# A nanobody against a Cyanophyceae toxin

The target is a toxin from Cyanophyceae.

Target sequence: MSKEHRNVKLTLQAEEEFLEIYLYGKENWGKERAELFIIALYERFRLLCNNPEIGRKRDEFYPGCRSWIFENYVIFYQIKDTELEIIGVIHGSKDINLSR

Starting nanobody, numbered sequentially along the chain: QVQLQESGGGLVQAGGSLRLSCAASGTIISLFRAGWYRQAPGKEREFVATIRRSGGTRYADSVKGRFTISRDNAKNTVYLQMNSLKPEDTAVYYCAVVGLLRGDEVVIREYWGQGTQVTVSS

Predicted structure:
């Protein structure tokens, strides 16, 4: 069986941003809607693992960086041998500051 | 069985200080974003302070400059140092943590303490 499967890995920055999205949603839309959104966002990370090269190249941020729009957020990620590394999940209205 | 236990509340005169502690059991506190919240009689629970896993902190405007959140990972404990206390700070103070567990599915884990009373007399 061919093995190009990659695991999702979030950087510390991406994890904090992921949690902030949940907390924002809980405060503004309620826990159930926030949880559904977080599930959908994580599933998008997993779908990107299957076709990681479909994201827009963003080498200006990091060599090999790619981005994908999900709702009002931009997912920034990097393709690695055994993992798809989520570098950031940034609301489209915010300045982009990606740290490693 | 994750449990958060607050302690350090009590009665204090205005201008005084208290240090609240939130001891965690059944988990490792450094895996979480931690925070303090408070609820005064007849009011809704309000945010007080938070500390990110990275160490970044944020405070409600009403307590900025007077309160400090910190974490001691070796003791598995989160603290709230409260200085220059005012009668308006009287409330039940709650510790809460939120974290992400990952695998085939994502799971948000959120835990709350039982609360500790802080009473500031004029």
């Amino acid at each position: 069986m061919s093995k190009e499967h990659r695991n999702v890995k979030l950087t510390l920055q991406a994890e904090e941003e992921f949690l902030e999205i949940y907390l924002y949603g809980k405060e503004n839309w309620g826990k159930e809607r926030a949880e559904l959104f977080i599930i959908a966002l994580y599933e998008r990370f997993r779908l990107l693992c299957n076709n990681p090269e479909i994201g827009r190249k963003r080498d200006e941020f990091y060599p090999g960086c790619r981005s994908w729009i999900f709702e009002n957020y931009v997912i920034f990620y990097q393709i690695k041998d055994t993992e798809l590394e989520i570098i950031g999940v940034i609301h489209g209205s915010k300045d982009i500051n990606l740290s490693r | 069985q994750v449990q958060l236990q607050e302690s350090g509340g009590g009665l204090v005169q205005a201008g005084g200080s208290l240090r609240l502690s939130c001891a965690a059991s059944g988990t490792i506190i450094s895996l979480f974003r931690a925070g303090w919240y408070r609820q005064a009689p007849g009011k809704e629970r309000e945010f007080v302070a938070t500390i990110r896993r990275s160490g970044g902190t944020r405070y409600a405007d009403s307590v900025k400059g007077r309160f400090t959140i910190s974490r001691d990972n070796a003791k598995n404990t989160v603290y709230l140092q409260m200085n220059s206390l005012k009668p308006e700070d009287t409330a039940v103070y709650y510790c809460a943590v939120v974290g992400l567990l990952r695998g085939d599915e994502v799971v948000i884990r959120e835990y709350w303490g039982q609360g500790t009373q802080v009473t500031v007399s004029s």

All structures and binding changes here are computed predictions, not measurements.

## The acidic patch and its surroundings

Q: In trial 1, do the binder mutations Arg33 to Tyr, Arg53 to His and Ile108 to Met count as a gain, a loss or neutral for predicted binding?

A: A large loss, so the starting design remains the parent. In the parent, Arg33 in CDR1 forms salt bridges with target Glu16 and Glu20, Arg53 in CDR2 pairs with target Glu15, and Ile108 in CDR3 rests against target Tyr22 and Ile38. The variant cannot be placed reliably. Removing two positive charges from an acidic patch is a plausible cause, but no single mutation can be blamed.

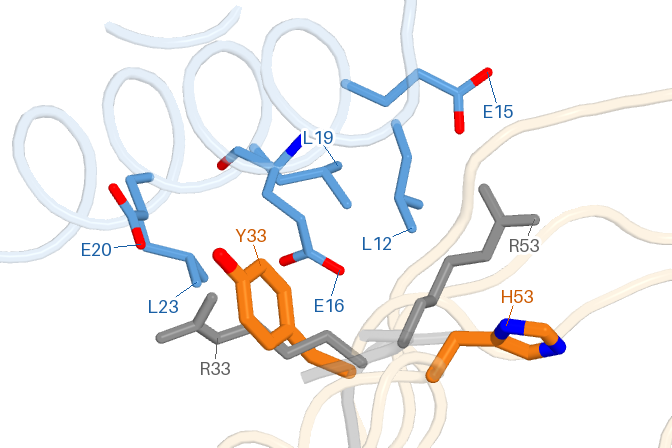
Arg33 to Tyr and Arg53 to His on the parent's pose, with old side chains gray, new ones orange and target residues, including Glu15, Glu16 and Glu20, blue. Each close-up shows one of several predicted models, with close polar atoms joined by dashes; only those that persist from model to model count as bonds in the text.

Q: Which direction does predicted affinity move in trial 2, with Arg52 to Lys?

A: Nowhere much, and the parent stays. Lysine at this CDR2 position retains both the contact with target Glu16 and the salt bridge to Glu20, as suits another long, positive side chain.

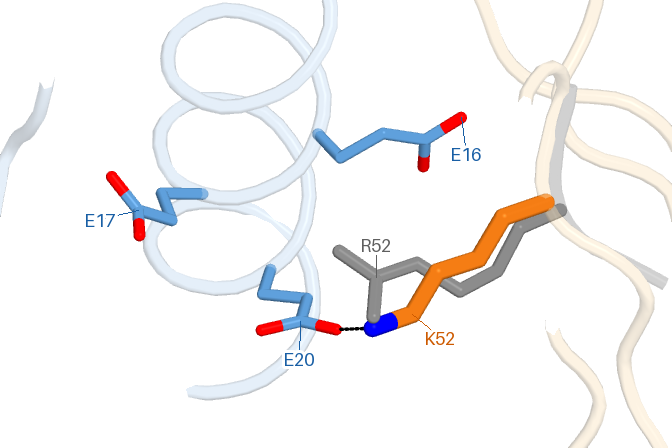
Arg52 to Lys beside target Glu16, Glu17 and Glu20.

Q: Would trial 3, Arg53 to Thr, be expected to bind any differently from the parent?

A: Yes, more weakly, so it is dropped. Arginine lies against target Leu12, pairs with Glu15 and makes a backbone hydrogen bond with Glu16. Threonine offers only a hydrogen bond to Glu16, suggesting that reach and charge matter here.

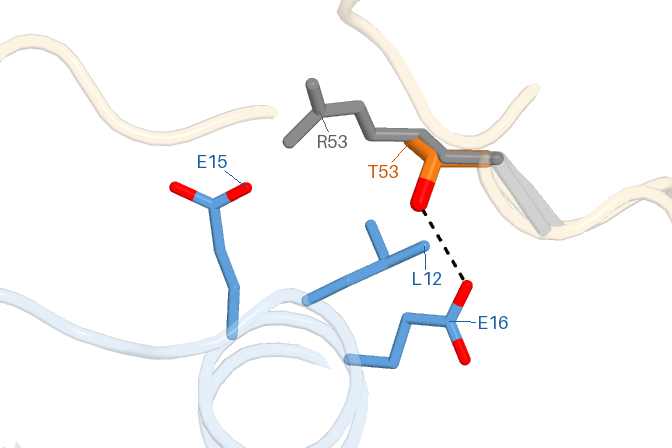
Arg53 to Thr beside target Leu12, Glu15 and Glu16.

Q: Is modelled binding better or worse in trial 4, with Arg33 to Asn, Arg52 to Lys and Leu100 to Phe?

A: Far worse, and the parent stays. No dependable bound structure emerges. Since Lys52 is tolerated alone, suspicion falls on losing Arg33's salt bridges or crowding target Phe18, which Leu100 in CDR3 touches in the parent.

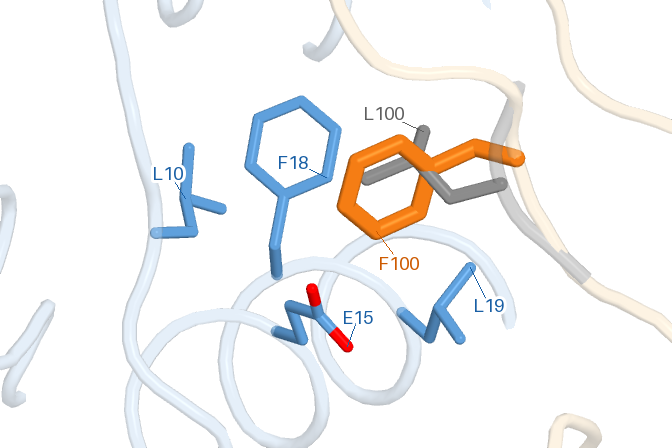
Leu100 to Phe near target Leu10, Glu15, Phe18 and Leu19.

Q: How would you label predicted binding in trial 5, with Arg52 to Leu, Val98 to Pro and Asp104 to Lys: gain, loss or neutral?

A: A large loss, and the set is discarded. In the parent, Val98 contacts target Tyr22 and Leu23, while Asp104 grazes target Tyr42 and Arg46. Proline might distort CDR3 and lysine might repel Arg46, but the variant's placement is too uncertain to tell.

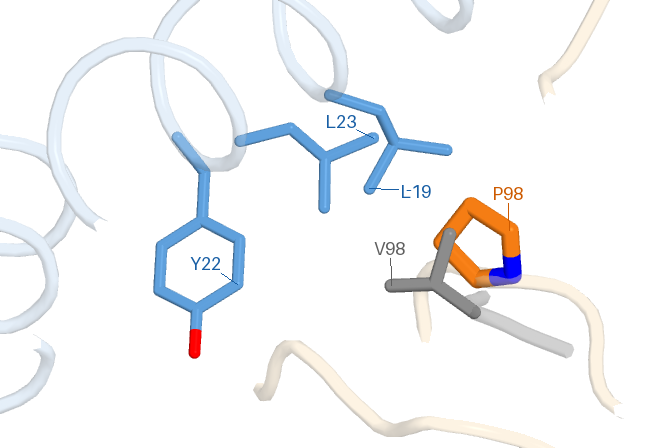
Val98 to Pro near target Leu19, Tyr22 and Leu23.

Q: Which way does computed affinity go in trial 6, with Arg52 to Leu alone?

A: It stays about level, and the parent is retained. Leucine still touches target Glu16 but loses the salt bridge to Glu20. Binder Arg58 picks up that bridge, which may compensate. Leu52 alone therefore does not explain trial 5.

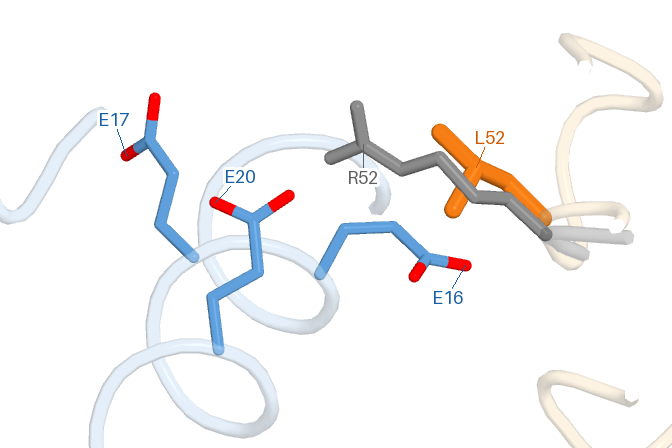
Arg52 to Leu beside target Glu16, Glu17 and Glu20.

Q: Would Arg53 to Ile, Ser54 to Pro and Glu110 to Gly change predicted binding in trial 7?

A: Yes, it becomes much weaker, and the parent stays. The mutations remove the partners of target Glu15 and Lys26, and put proline where binder Ser54 skims target Leu12 and Glu16. Without a reliable complex, lost charge pairs and altered loop shape both remain possible causes.

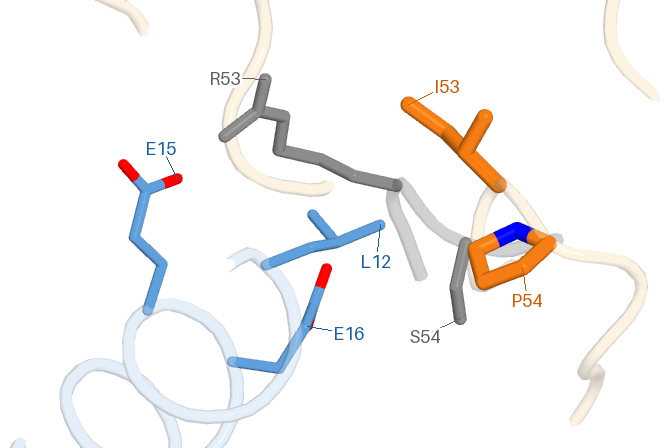
Arg53 to Ile and Ser54 to Pro on the parent's pose, near target Leu12, Glu15 and Glu16.

## CDR3 and the hydrophobic face

Q: Does Val98 to Tyr, in trial 8, leave predicted binding better or worse?

A: Neither; it looks about equal, and the parent stays. Tyrosine keeps the contact with target Leu23, gives up Tyr22 and hydrogen bonds to Lys26. These changes may roughly cancel.

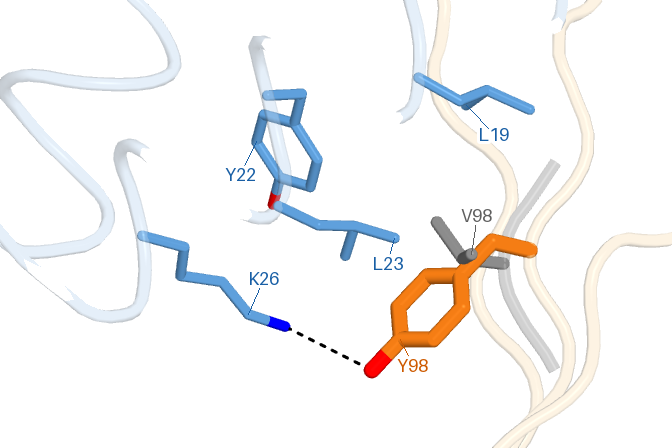
Val98 to Tyr among target Leu19, Tyr22, Leu23 and Lys26.

Q: Is trial 9, Gly103 to Arg, a gain, a loss or neutral for modelled binding?

A: Neutral, and it is not kept. Glycine's backbone hydrogen bond with target Tyr42 disappears, and arginine finds no lasting partner. That particular bond seems dispensable.

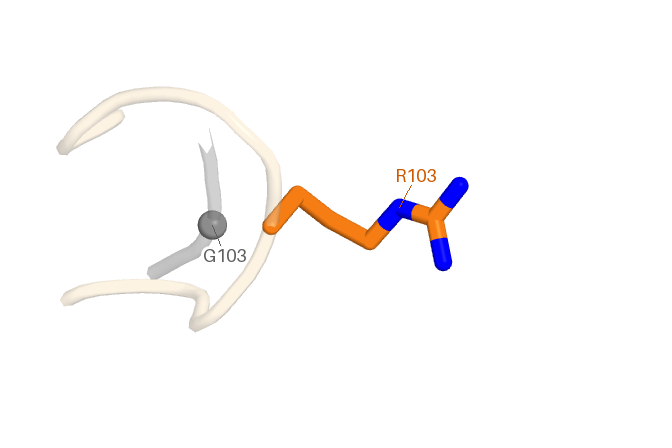
Gly103 to Arg, with the parent laid onto the new pose and no target residue near enough to draw.

Q: In which direction does Gly99 to Ser move predicted affinity in trial 10?

A: Sharply upward, and this variant becomes the parent. Glycine only brushes target Leu19, and serine has no consistent target contact, so direct contacts do not explain the result.

Elsewhere, binder Arg33 and Val98 gain packing against target Leu19, and binder Leu100 against target Tyr22. Binder Gly103 loses its bond to target Tyr42, and binder Val106 leaves target Phe18. Serine is less flexible than glycine and may favor a loop shape that seats its neighbours better.

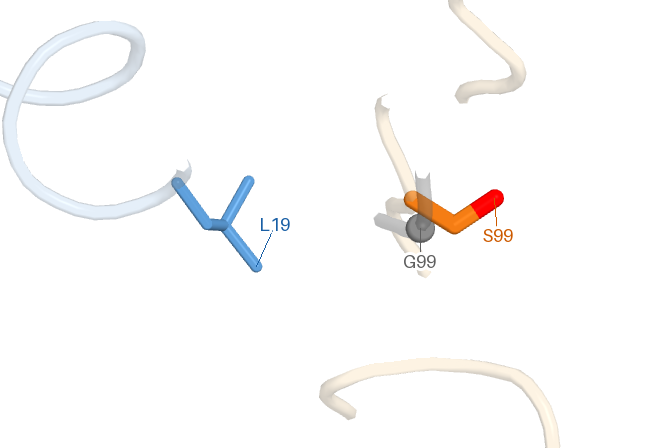
Gly99 to Ser near target Leu19.

Q: Would trial 11, Glu110 to Lys, be expected to bind differently from the new parent?

A: Yes, more weakly, so glutamate stays. Its salt bridge with target Lys26 gives way to two positive charges close together, probably turning attraction into repulsion.

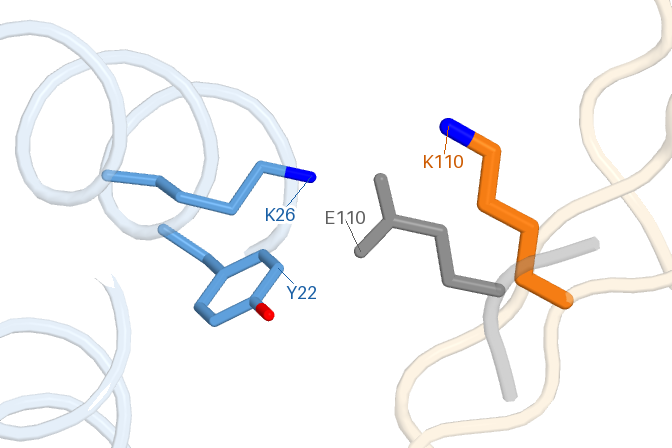
Glu110 to Lys beside target Tyr22 and Lys26.

Q: Is computed binding better or worse in trial 12, with Leu100 to Ala, Leu101 to Phe and Asp104 to Ile?

A: Neither, and the parent stays. Ala100 still touches target Phe18 and Leu19 but no longer reaches Tyr22 or Ile38. Binder Phe101 keeps target Leu10, Phe18 and Tyr42 and adds Glu15. Binder Ile104 retains the backbone hydrogen bond with target Tyr42 but loses the one with Arg46. New packing by binder Val106 and Ile108, on target Phe18 and Ile38 respectively, may offset the losses.

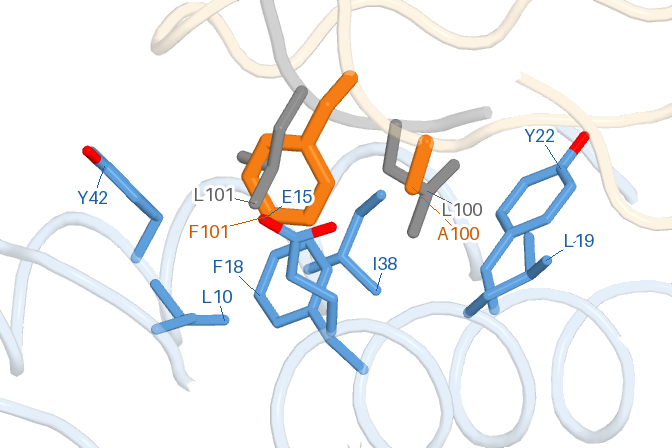
Leu100 to Ala and Leu101 to Phe among target residues including Phe18, Leu19 and Tyr42.

## The charged and hydrophobic surfaces together

Q: For trial 13, are Arg52 to Tyr, Arg53 to Asn and Ile108 to Asn a gain, a loss or neutral in predicted binding?

A: A large loss, and none is kept. No trustworthy complex is obtained. The parent's CDR2 salt bridges to target Glu20 and Glu15 can no longer form, and a polar group replaces the isoleucine lying against target Tyr22 and Glu35. Trial 3 makes losing Arg53 a likely contributor.

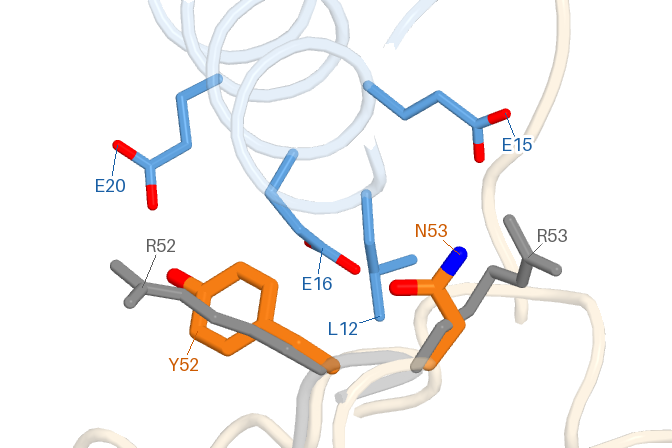
Arg52 to Tyr and Arg53 to Asn on the parent's pose, near target Glu15, Glu16 and Glu20.

Q: Where does modelled affinity move in trial 14, with Arg33 to Tyr, Arg52 to Leu and Leu100 to Phe?

A: Steeply downward, and the parent stays. Its Arg33 pairs with target Glu16 and Glu20 and lies along Leu19 and Leu23, while its Leu100 nestles among target Phe18, Leu19, Tyr22 and Ile38. The variant's placement is unresolved, but lost charge or excess bulk could be responsible.

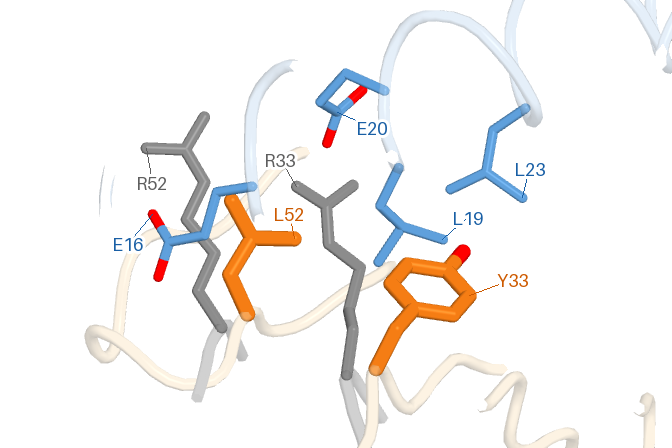
Arg33 to Tyr and Arg52 to Leu near target Glu16, Leu19, Glu20 and Leu23.

Q: Would Val98 to Ile, Leu100 to Met and Val106 to Tyr alter predicted binding in trial 15?

A: Yes, it is far weaker, and the set is dropped. In the parent, Val98 touches target Leu19 and binder Val106 touches target Tyr42, with binder Leu100 on the same hydrophobic face. Longer or bulkier side chains may overfill this space, though there is no reliable structure to confirm it.

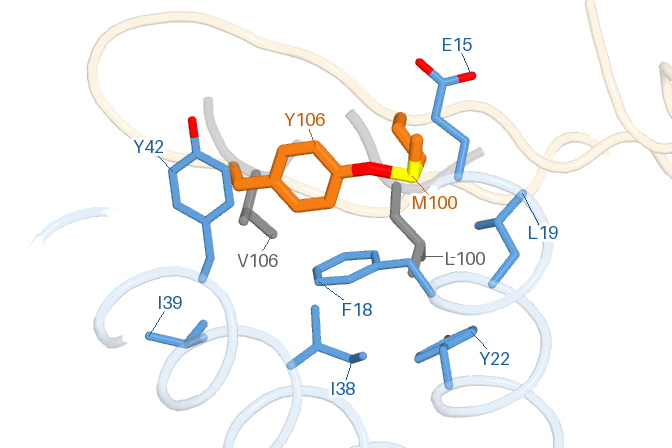
Leu100 to Met and Val106 to Tyr near target residues including Phe18, Tyr22, Ile38 and Tyr42.

Q: Do Arg52 to Lys, Val98 to Ile and Asp104 to Gly leave predicted binding better or worse in trial 16?

A: Better, and all three are carried forward. Ile98 keeps target Leu19 and adds Tyr22. Binder Lys52 still touches target Glu16 but lacks the bridge to Glu20, while binder Gly104 keeps the backbone hydrogen bond with target Tyr42 and loses that with Arg46. Isoleucine's extra packing may help, but the credit belongs to the combination.

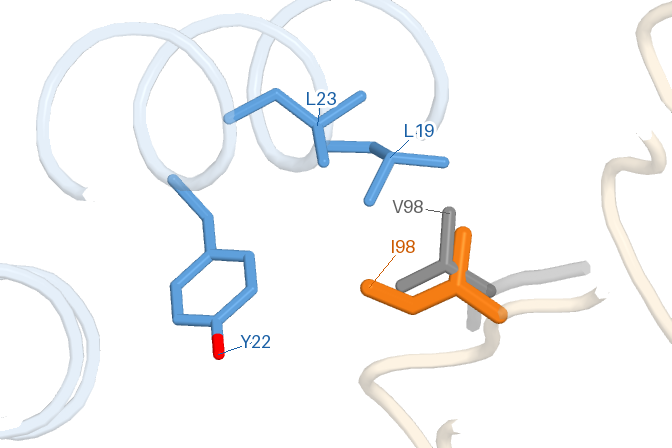
Val98 to Ile beside target Leu19, Tyr22 and Leu23.

## The whole interface

The best design combines Arg52 to Lys, Val98 to Ile, Gly99 to Ser and Asp104 to Gly. It is predicted to bind far better than the start, with a confidently modelled interface.

Final sequence: QVQLQESGGGLVQAGGSLRLSCAASGTIISLFRAGWYRQAPGKEREFVATIKRSGGTRYADSVKGRFTISRDNAKNTVYLQMNSLKPEDTAVYYCAVISLLRGGEVVIREYWGQGTQVTVSS

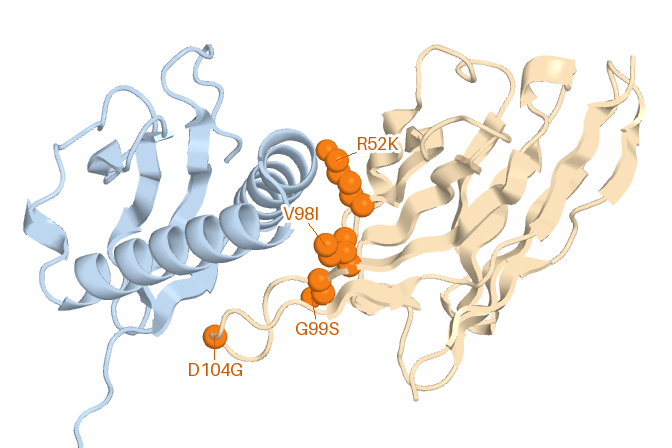
The final complex, with the target pale blue, the binder pale orange and side chains that differ from the start as orange spheres.

The predictions favor hydrophobic CDR3 packing flanked by complementary charges. Binder Ile98, Leu100, Leu101, Val106 and Ile108 cover the helical face around target Phe18, Leu19, Tyr22, Ile38 and Tyr42. Serine is favored over glycine at binder position 99, apparently through an indirect effect on this packing.

Among the charges, they favor binder Arg53 opposite target Glu15 and binder Glu110 opposite target Lys26. Binder Arg33, paired with target Glu20, also looks worth keeping, although it is only ever replaced alongside other residues. Binder position 52 tolerates lysine or leucine, and position 104 makes its backbone bond with several different side chains.

The predictions argue against a short, neutral residue at binder position 53 and a positive one at 110. They also disfavor combinations that strip several salt bridges or put phenylalanine or methionine at position 100.